User: A phenylalanine sits beside an aspartate in a helix of my target, an HPF/RaiA family ribosome-associated protein from Bacteroidota. The binder is a nanobody, numbered sequentially rather than by an antibody scheme.

Target: MKIQFNTDKTIIGDERHEDFFTSQIATELDRFQSHISRIEAHLSDENGKKKGIGDMRCLLEARIEGKQPIAVSFQANTMEQAVSGALEKLKASLNTIIGHMQNH

Starting nanobody: QVQLVESGGGLVQAGGSLRLSCAASGYNIDDSLFGWFRQAPGKEREGVAAMFVSDGYALYADSVKGRFTISRDKGKNTVYLQMDSLKPEDTATYYCAAKDRKSGYAPYNHWGQGTQVTVSS

Here is the predicted structure of the unmutated complex.
Amino acid sequence: MKIQFNTDKTIIGDERHEDFFTSQIATELDRFQSHISRIEAHLSDENGKKKGIGDMRCLLEARIEGKQPIAVSFQANTMEQAVSGALEKLKASLNTIIGHMQNH
Amino acid sequence: QVQLVESGGGLVQAGGSLRLSCAASGYNIDDSLFGWFRQAPGKEREGVAAMFVSDGYALYADSVKGRFTISRDKGKNTVYLQMDSLKPEDTATYYCAAKDRKSGYAPYNHWGQGTQVTVSS
Repeated sequence: MKIQFNTDKTIIGDERHEDFFTSQIATELDRFQSHISRIEAHLSDENGKKKGIGDMRCLLEARIEGKQPIAVSFQANTMEQAVSGALEKLKASLNTIIGHMQNH
Repeated sequence: QVQLVESGGGLVQAGGSLRLSCAASGYNIDDSLFGWFRQAPGKEREGVAAMFVSDGYALYADSVKGRFTISRDKGKNTVYLQMDSLKPEDTATYYCAAKDRKSGYAPYNHWGQGTQVTVSS
């Protein structure tokens, strides 16, 4: 499973935050690894350059072998909340899709 | 050979506190990213807290912010999770995990065995 993490030009992400979020995504999705070829993550600030206030958005797109890609997004006040919320939505979708495959 | 050994789990009433420890051996924690994860029955594993051990920069899941605190003692090669104001929803098996930040490997690749935390109402 390959993970690409991108930030909006208005977000000054340091290498530490990228390392943290990439590691979190990889770890929380690990049990789906055999079904996922690629995860693309995009973090953006919907209110421009205001930090700690306003709309952080995380978009996650998962490329699933033999299926249409899944994309989810979640908006929150912080980068951590946005990523965590998007991950919860993606895990829920993957459970439904992968659960149908595993129940055959 | 790296070992992470968790301790401090148990049964506690809602509103109570527990302190989890994760002792590392065969591994210098100074350059690592440590994480605490939890998994409740029937749910997916989720990240709870993480720390860049070198400078103590910590990150928390929204559900535990203000209640849980991750800390470290470099001299004891140990990472802790202080859990206060515990709720029944915090009931789970708690795992510590670590990775070398320089490895380039994305998942946490060292894991403890897990310790059970049960919060009764």

Advisor: All structures and outcomes here are computed, and none is backed by experiment. The starting nanobody, our first parent, has no reliably predicted binding position.

User: In which direction does Phe52Met + Pro107Asp + Tyr108Phe push the nanobody's binding?

Advisor: Downward, by prediction. Position 52 lies in CDR2 and the others in CDR3. Neither parent nor mutant docks convincingly, so contacts cannot explain the drop. The parent stays.

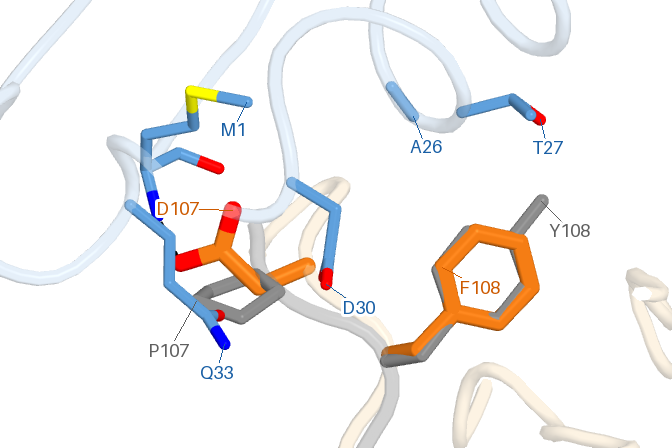
Tyr108Phe and Pro107Asp near target Ala26, Thr27 and Asp30, with the old binder laid onto the new pose; old side chains are gray, new ones orange and target residues blue. The close-ups each come from a single predicted structure, whose polar contacts are dashed; the text follows the consensus of the predictions, so the two can differ.

User: Does Tyr57Gln + Pro107Ile hurt or help?

Advisor: Neither; predicted binding is about the same. With a smaller polar residue in CDR2 and a branched hydrophobic one in CDR3, placement remains uncertain, and the parent is kept.

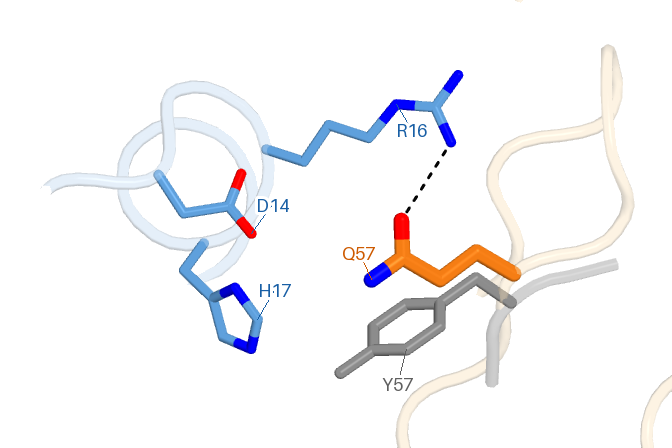
Tyr57Gln with target Asp14, Arg16 and His17.

User: Would you expect Phe52Met + Gly104Arg to help the binder engage?

Advisor: Yes, it should help, and a definite pose emerges. Met52 rests against the target's Arg16 and Asp19. In CDR3, Arg104 forms salt bridges with target Glu15, Glu18 and Asp19, plus a backbone hydrogen bond to Thr22. A positive charge plausibly suits this acidic patch, though neither replacement is tested alone. This mutant becomes the parent.

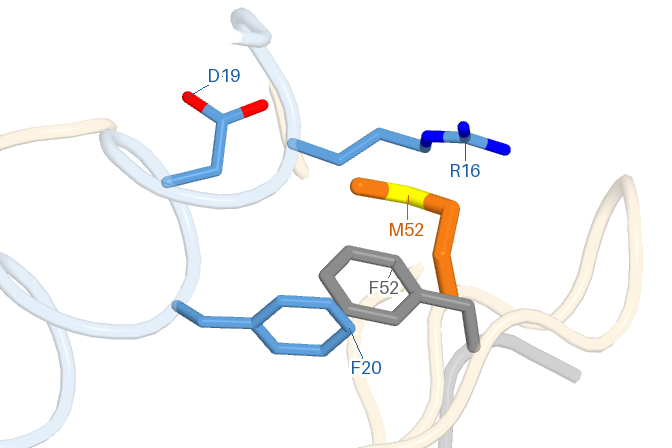
Phe52Met with target Arg16, Asp19 and Phe20.

User: Does Tyr105Gly + Pro107Ile bring about stronger binding than the parent's?

Advisor: No, predicted binding weakens sharply. In the parent's CDR3, Tyr105 touches target Ile3, and Pro107 lies against Ala26 and Thr27. The mutant has no dependable pose. Removing both rings may loosen the loop too much, and the parent stands.

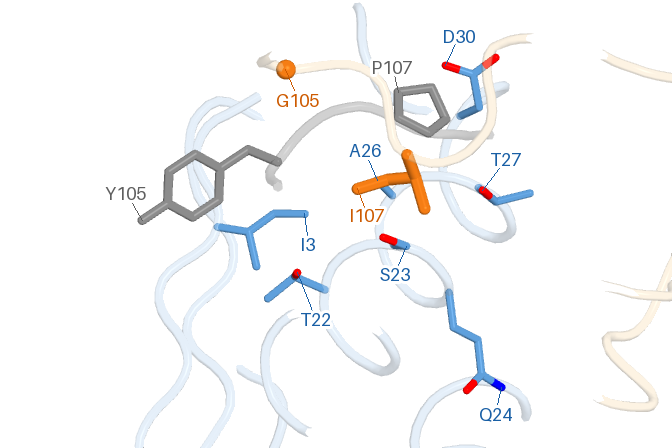
Tyr105Gly and Pro107Ile near target Ile3, Ala26 and Thr27, with the mutant laid onto the parent's pose.

User: Is binding impaired by Arg104Lys + Tyr105Ile?

Advisor: Yes, it is predicted to suffer, and the pose becomes uncertain. Lysine keeps the charge but may not span three target carboxylates as arginine's broad tip does. The loss of Tyr105's ring against target Ile3 could also matter. The parent is unchanged.

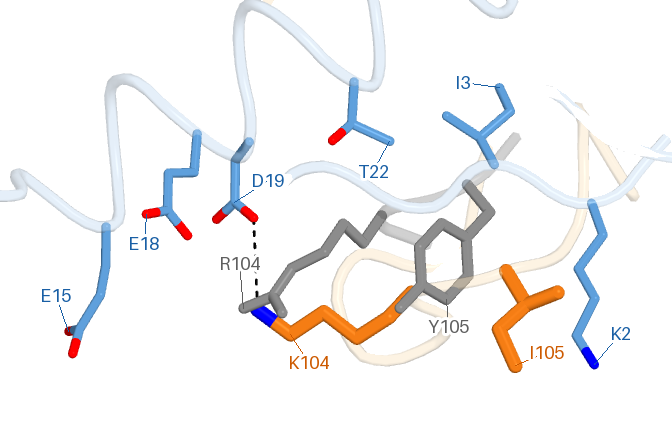
Arg104Lys and Tyr105Ile with target Ile3, Glu15, Glu18 and Asp19.

User: Which way does Asp55Tyr + Leu59Met move binding?

Advisor: Steeply downward in the prediction. In the parent's CDR2, Asp55 forms a salt bridge with target Arg16, while Leu59 nestles against Phe20, Phe21 and Glu80. The mutant cannot be placed reliably, perhaps because tyrosine offers no negative charge. We keep the parent.

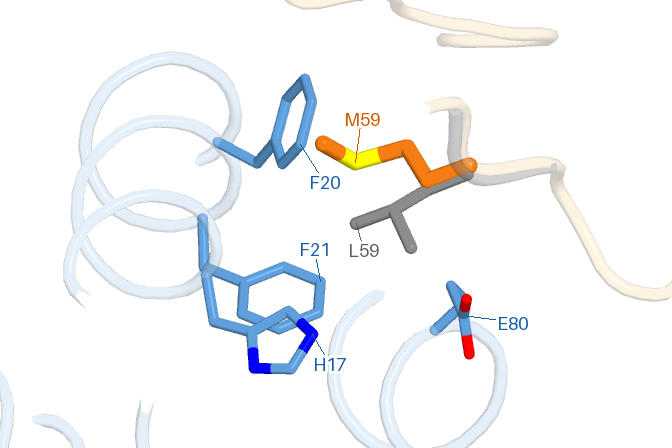
Leu59Met near target Phe20, Phe21 and Glu80, with the mutant laid onto the parent's pose.

User: Say whether Tyr57Asn + Leu59Phe hurts or helps.

Advisor: It is predicted to hurt. The parent's Tyr57 lies against target Arg16, His17 and Phe20 and hydrogen-bonds to His17, with Leu59 also touching Phe20. Reshaping both neighbors at once may spoil that fit, as no clear pose survives. Neither replacement is adopted.

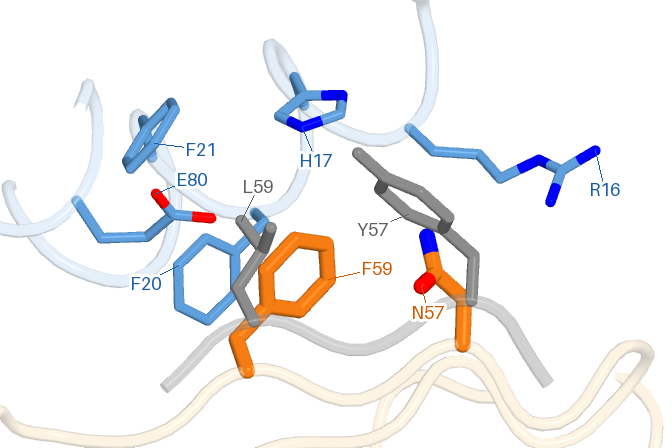
Leu59Phe and Tyr57Asn with target Arg16, His17, Phe20 and Glu80.

User: Should Met52Tyr + Lys99Arg help engagement?

Advisor: Yes, the prediction improves. Where Met52 only touched the target, Tyr52 packs against Arg16 and Phe20 and hydrogen-bonds to their backbones and to Asp19. In CDR3, Arg99 keeps lysine's hydrogen bond to target Ser23 and adds a salt bridge to Asp19. Both plausibly add polar anchoring.

Elsewhere, the binder's Glu44 and Arg45 reach target Lys91, and its Ala106 bonds to Ser23, while Tyr57 and Leu59 give up some packing. This is the new parent.

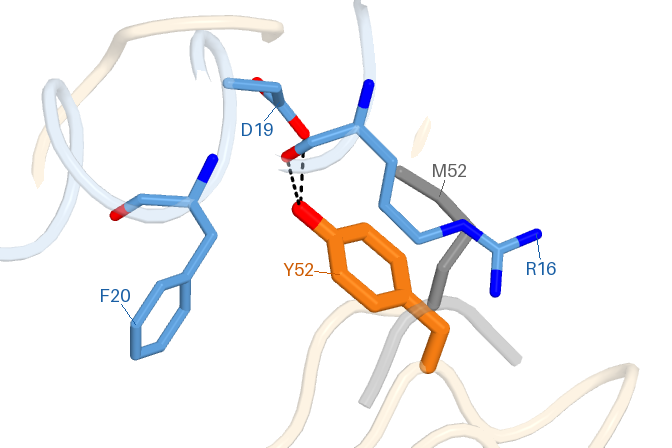
Met52Tyr with target Arg16, Asp19 and Phe20.

User: Does Tyr52Arg + Asp55Ala make binding stronger?

Advisor: No, modelled binding is much weaker, with no trustworthy pose. Tyr52's ring and hydroxyl go, along with Asp55's salt bridge to target Arg16. Putting a positive charge near Arg16 while removing its acidic partner is probably unfavorable. The parent remains.

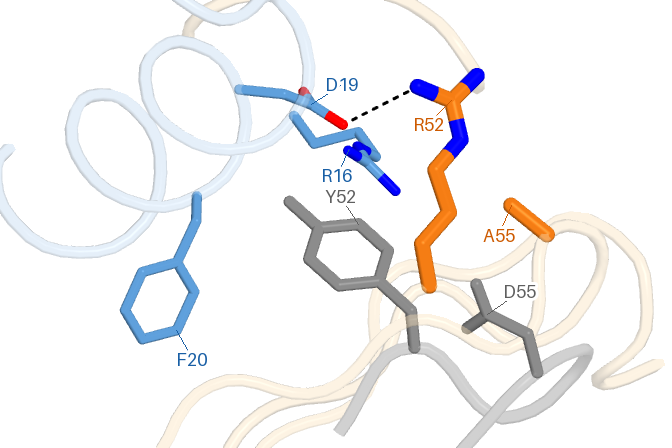
Tyr52Arg and Asp55Ala with target Arg16, Asp19 and Phe20.

User: Does Asp55Asn + Tyr57Phe impair binding?

Advisor: Yes, severely, according to the prediction. Shapes barely change, but Asn55 lacks the charge that paired with target Arg16, and Phe57 lacks the hydroxyl available to His17. The pose is no longer secure, suggesting that shape alone is insufficient here. The parent is retained.

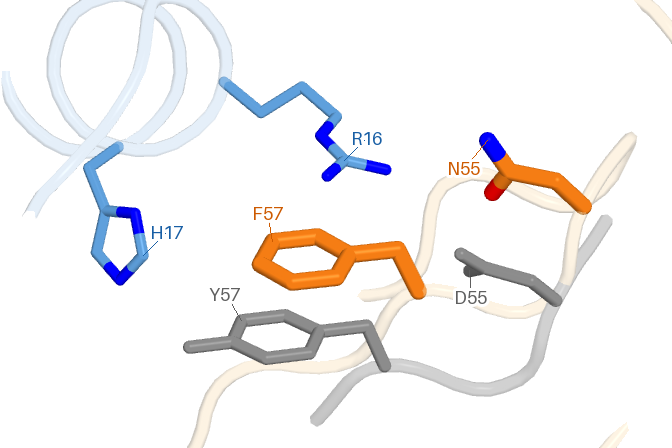
Tyr57Phe and Asp55Asn with target Arg16 and His17.

User: Where does Leu33Arg + Tyr57Asn + Arg99Tyr push binding?

Advisor: Far downward, as modelled, leaving no settled pose. In the parent, CDR1's Leu33 touches target Phe20, Tyr57 meets Arg16 and His17, and Arg99 bonds to Asp19 and Ser23. A charge beside Phe20 or the lost salt bridge could be responsible. Nothing is carried forward.

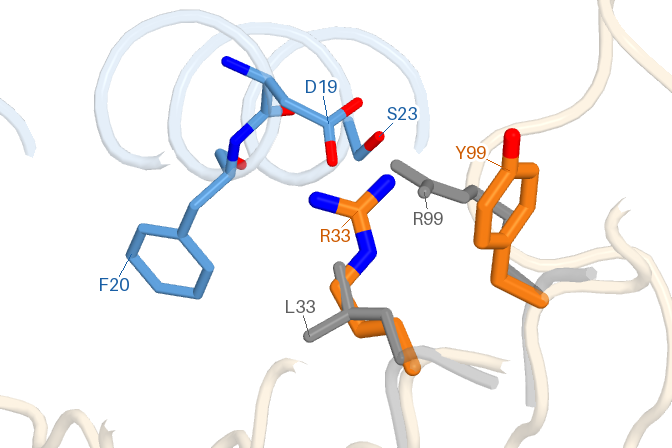
Leu33Arg and Arg99Tyr near target Asp19, Phe20 and Ser23, with the mutant laid onto the parent's pose.

User: Is Tyr57Thr + Ala106Val a help or a hindrance?

Advisor: A hindrance, by prediction, although the pose holds. Thr57 only grazes target Arg16 and Phe20, losing tyrosine's hydrogen bond to His17. Val106 keeps alanine's backbone bond to Ser23, and binder Tyr52 gains packing against Asp19. That apparently fails to compensate, so the parent stays.

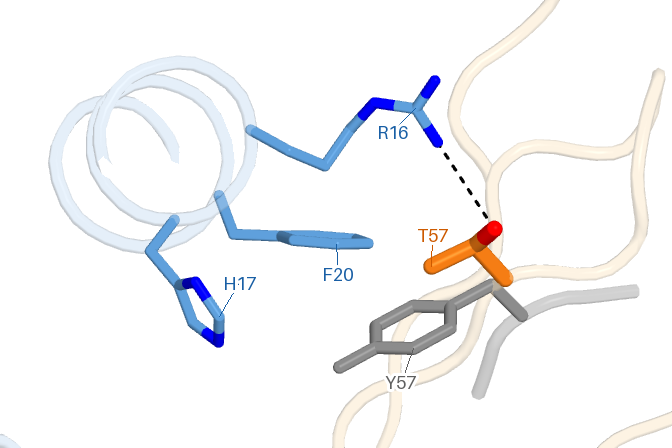
Tyr57Thr with target Arg16, His17 and Phe20.

User: Would you expect Leu59Phe + Tyr105Gly to aid engagement?

Advisor: Yes, it should. Leu59 touched target Phe20 and Glu80, whereas Phe59 meets His17 and Phe20, plausibly good company for an aromatic ring. Gly105 sheds tyrosine's packing against target Glu18, Asp19 and Thr22 but keeps the backbone hydrogen bond to Asp19. Both replacements appeared earlier in weaker mutants, so context seems to matter. This mutant takes over as parent.

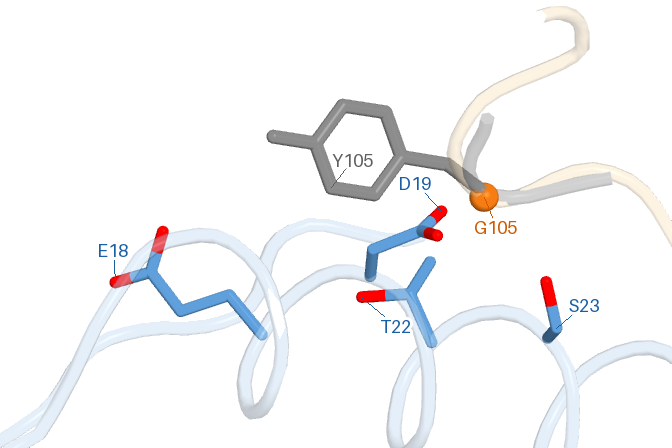
Tyr105Gly with target Glu18, Asp19, Thr22 and Ser23.

User: Does Leu33Pro + Tyr52Ala + Tyr57Ala give stronger binding than this parent?

Advisor: No, computed binding falls greatly. Leu33 only brushed target Ser23, but Tyr52 engaged Arg16 and Asp19, and Tyr57 lay against Arg16 and His17. None of the new residues holds a lasting contact, and binder Tyr108 loses its packing against Ser23. Stripping both rings probably leaves CDR2 too little to grip with. The parent is kept.

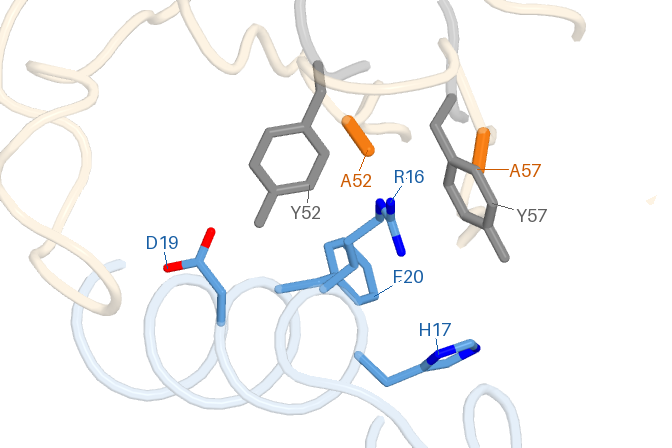
Tyr52Ala and Tyr57Ala with target Arg16, His17, Asp19 and Phe20.

User: Is binding harmed by Phe59Leu + Gly105Asp + Tyr108Trp?

Advisor: Yes, badly, in the prediction, and the pose turns unreliable. Leu59 gives up the ring against target His17 and Phe20. Asp105 puts a negative charge where glycine bonded to target Asp19, inviting repulsion. Trp108 may be too bulky where tyrosine met Ser23 and Thr27. The parent holds.

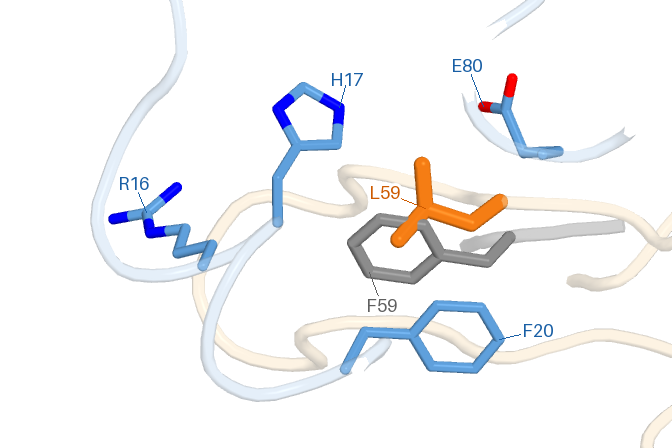
Phe59Leu with target Arg16, His17, Phe20 and Glu80.

User: In which direction does Tyr57Gly + Ser103Asp + Pro107Ile take binding?

Advisor: Upward, by prediction. Pro107 touched only target Ala26, while Ile107 spreads across Ala26, Thr27 and Asp30. Binder Tyr108 gains packing and a hydrogen bond with target Gln24. Gly57 abandons tyrosine's packing and merely brushes Arg16, and Asp103 grazes Asp19, where serine had no stable contact. The broader CDR3 contact may outweigh the lost ring, though no replacement is isolated. This becomes the parent.

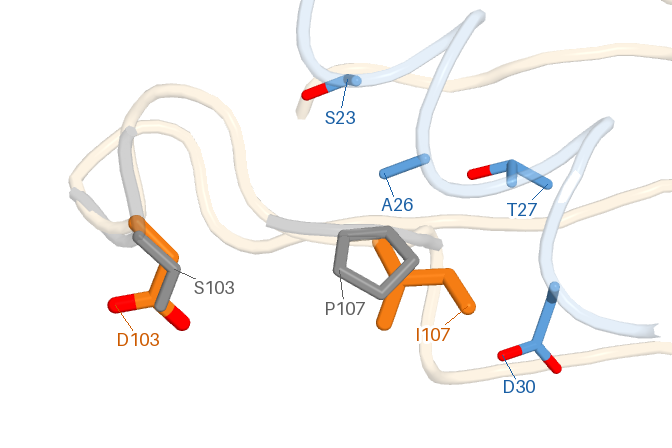
Pro107Ile and Ser103Asp with target Ser23, Ala26, Thr27 and Asp30.

User: Which design is best overall?

Advisor: That one, with a confidently modelled interface and far better predicted binding than the start. It carries Phe52Tyr + Tyr57Gly + Leu59Phe + Lys99Arg + Ser103Asp + Gly104Arg + Tyr105Gly + Pro107Ile.

Final nanobody: QVQLVESGGGLVQAGGSLRLSCAASGYNIDDSLFGWFRQAPGKEREGVAAMYVSDGGAFYADSVKGRFTISRDKGKNTVYLQMDSLKPEDTATYYCAARDRKDRGAIYNHWGQGTQVTVSS

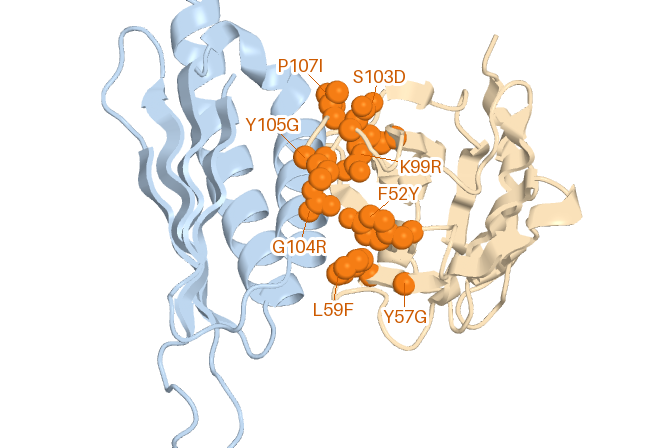
The final complex, with the target pale blue, the binder pale orange and side chains that differ from the start as orange spheres.

User: What does this target want from a binder?

Advisor: The predictions favor covering its helical face from Glu15 to Arg31. Around target Arg16 and Phe20, they favor a hydrogen-bonding aromatic at binder position 52, an acid at 55 and an aromatic at 59. Target Asp19 suits arginines at 99 and 104; in the final model the former makes the salt bridge, while the latter packs against it and bonds to Glu15's backbone.

Further along, the backbone at binder positions 105 and 106 bonds to target Asp19 and Ser23, and hydrophobic Ile107 and aromatic Tyr108 cover the stretch from Ser23 to Asp30. The framework contributes too: Phe37 and Trp111 rest on target Thr27, and Glu44 pairs with Arg31.

The predictions argue against removing the acid at 55, shrinking or positively charging 52, giving up either arginine, or placing an acid at 105, though each comes from combined replacements. Positions 57, 59, 105 and 107 appear to depend on their neighbors, so a replacement there is best judged in the design that will carry it.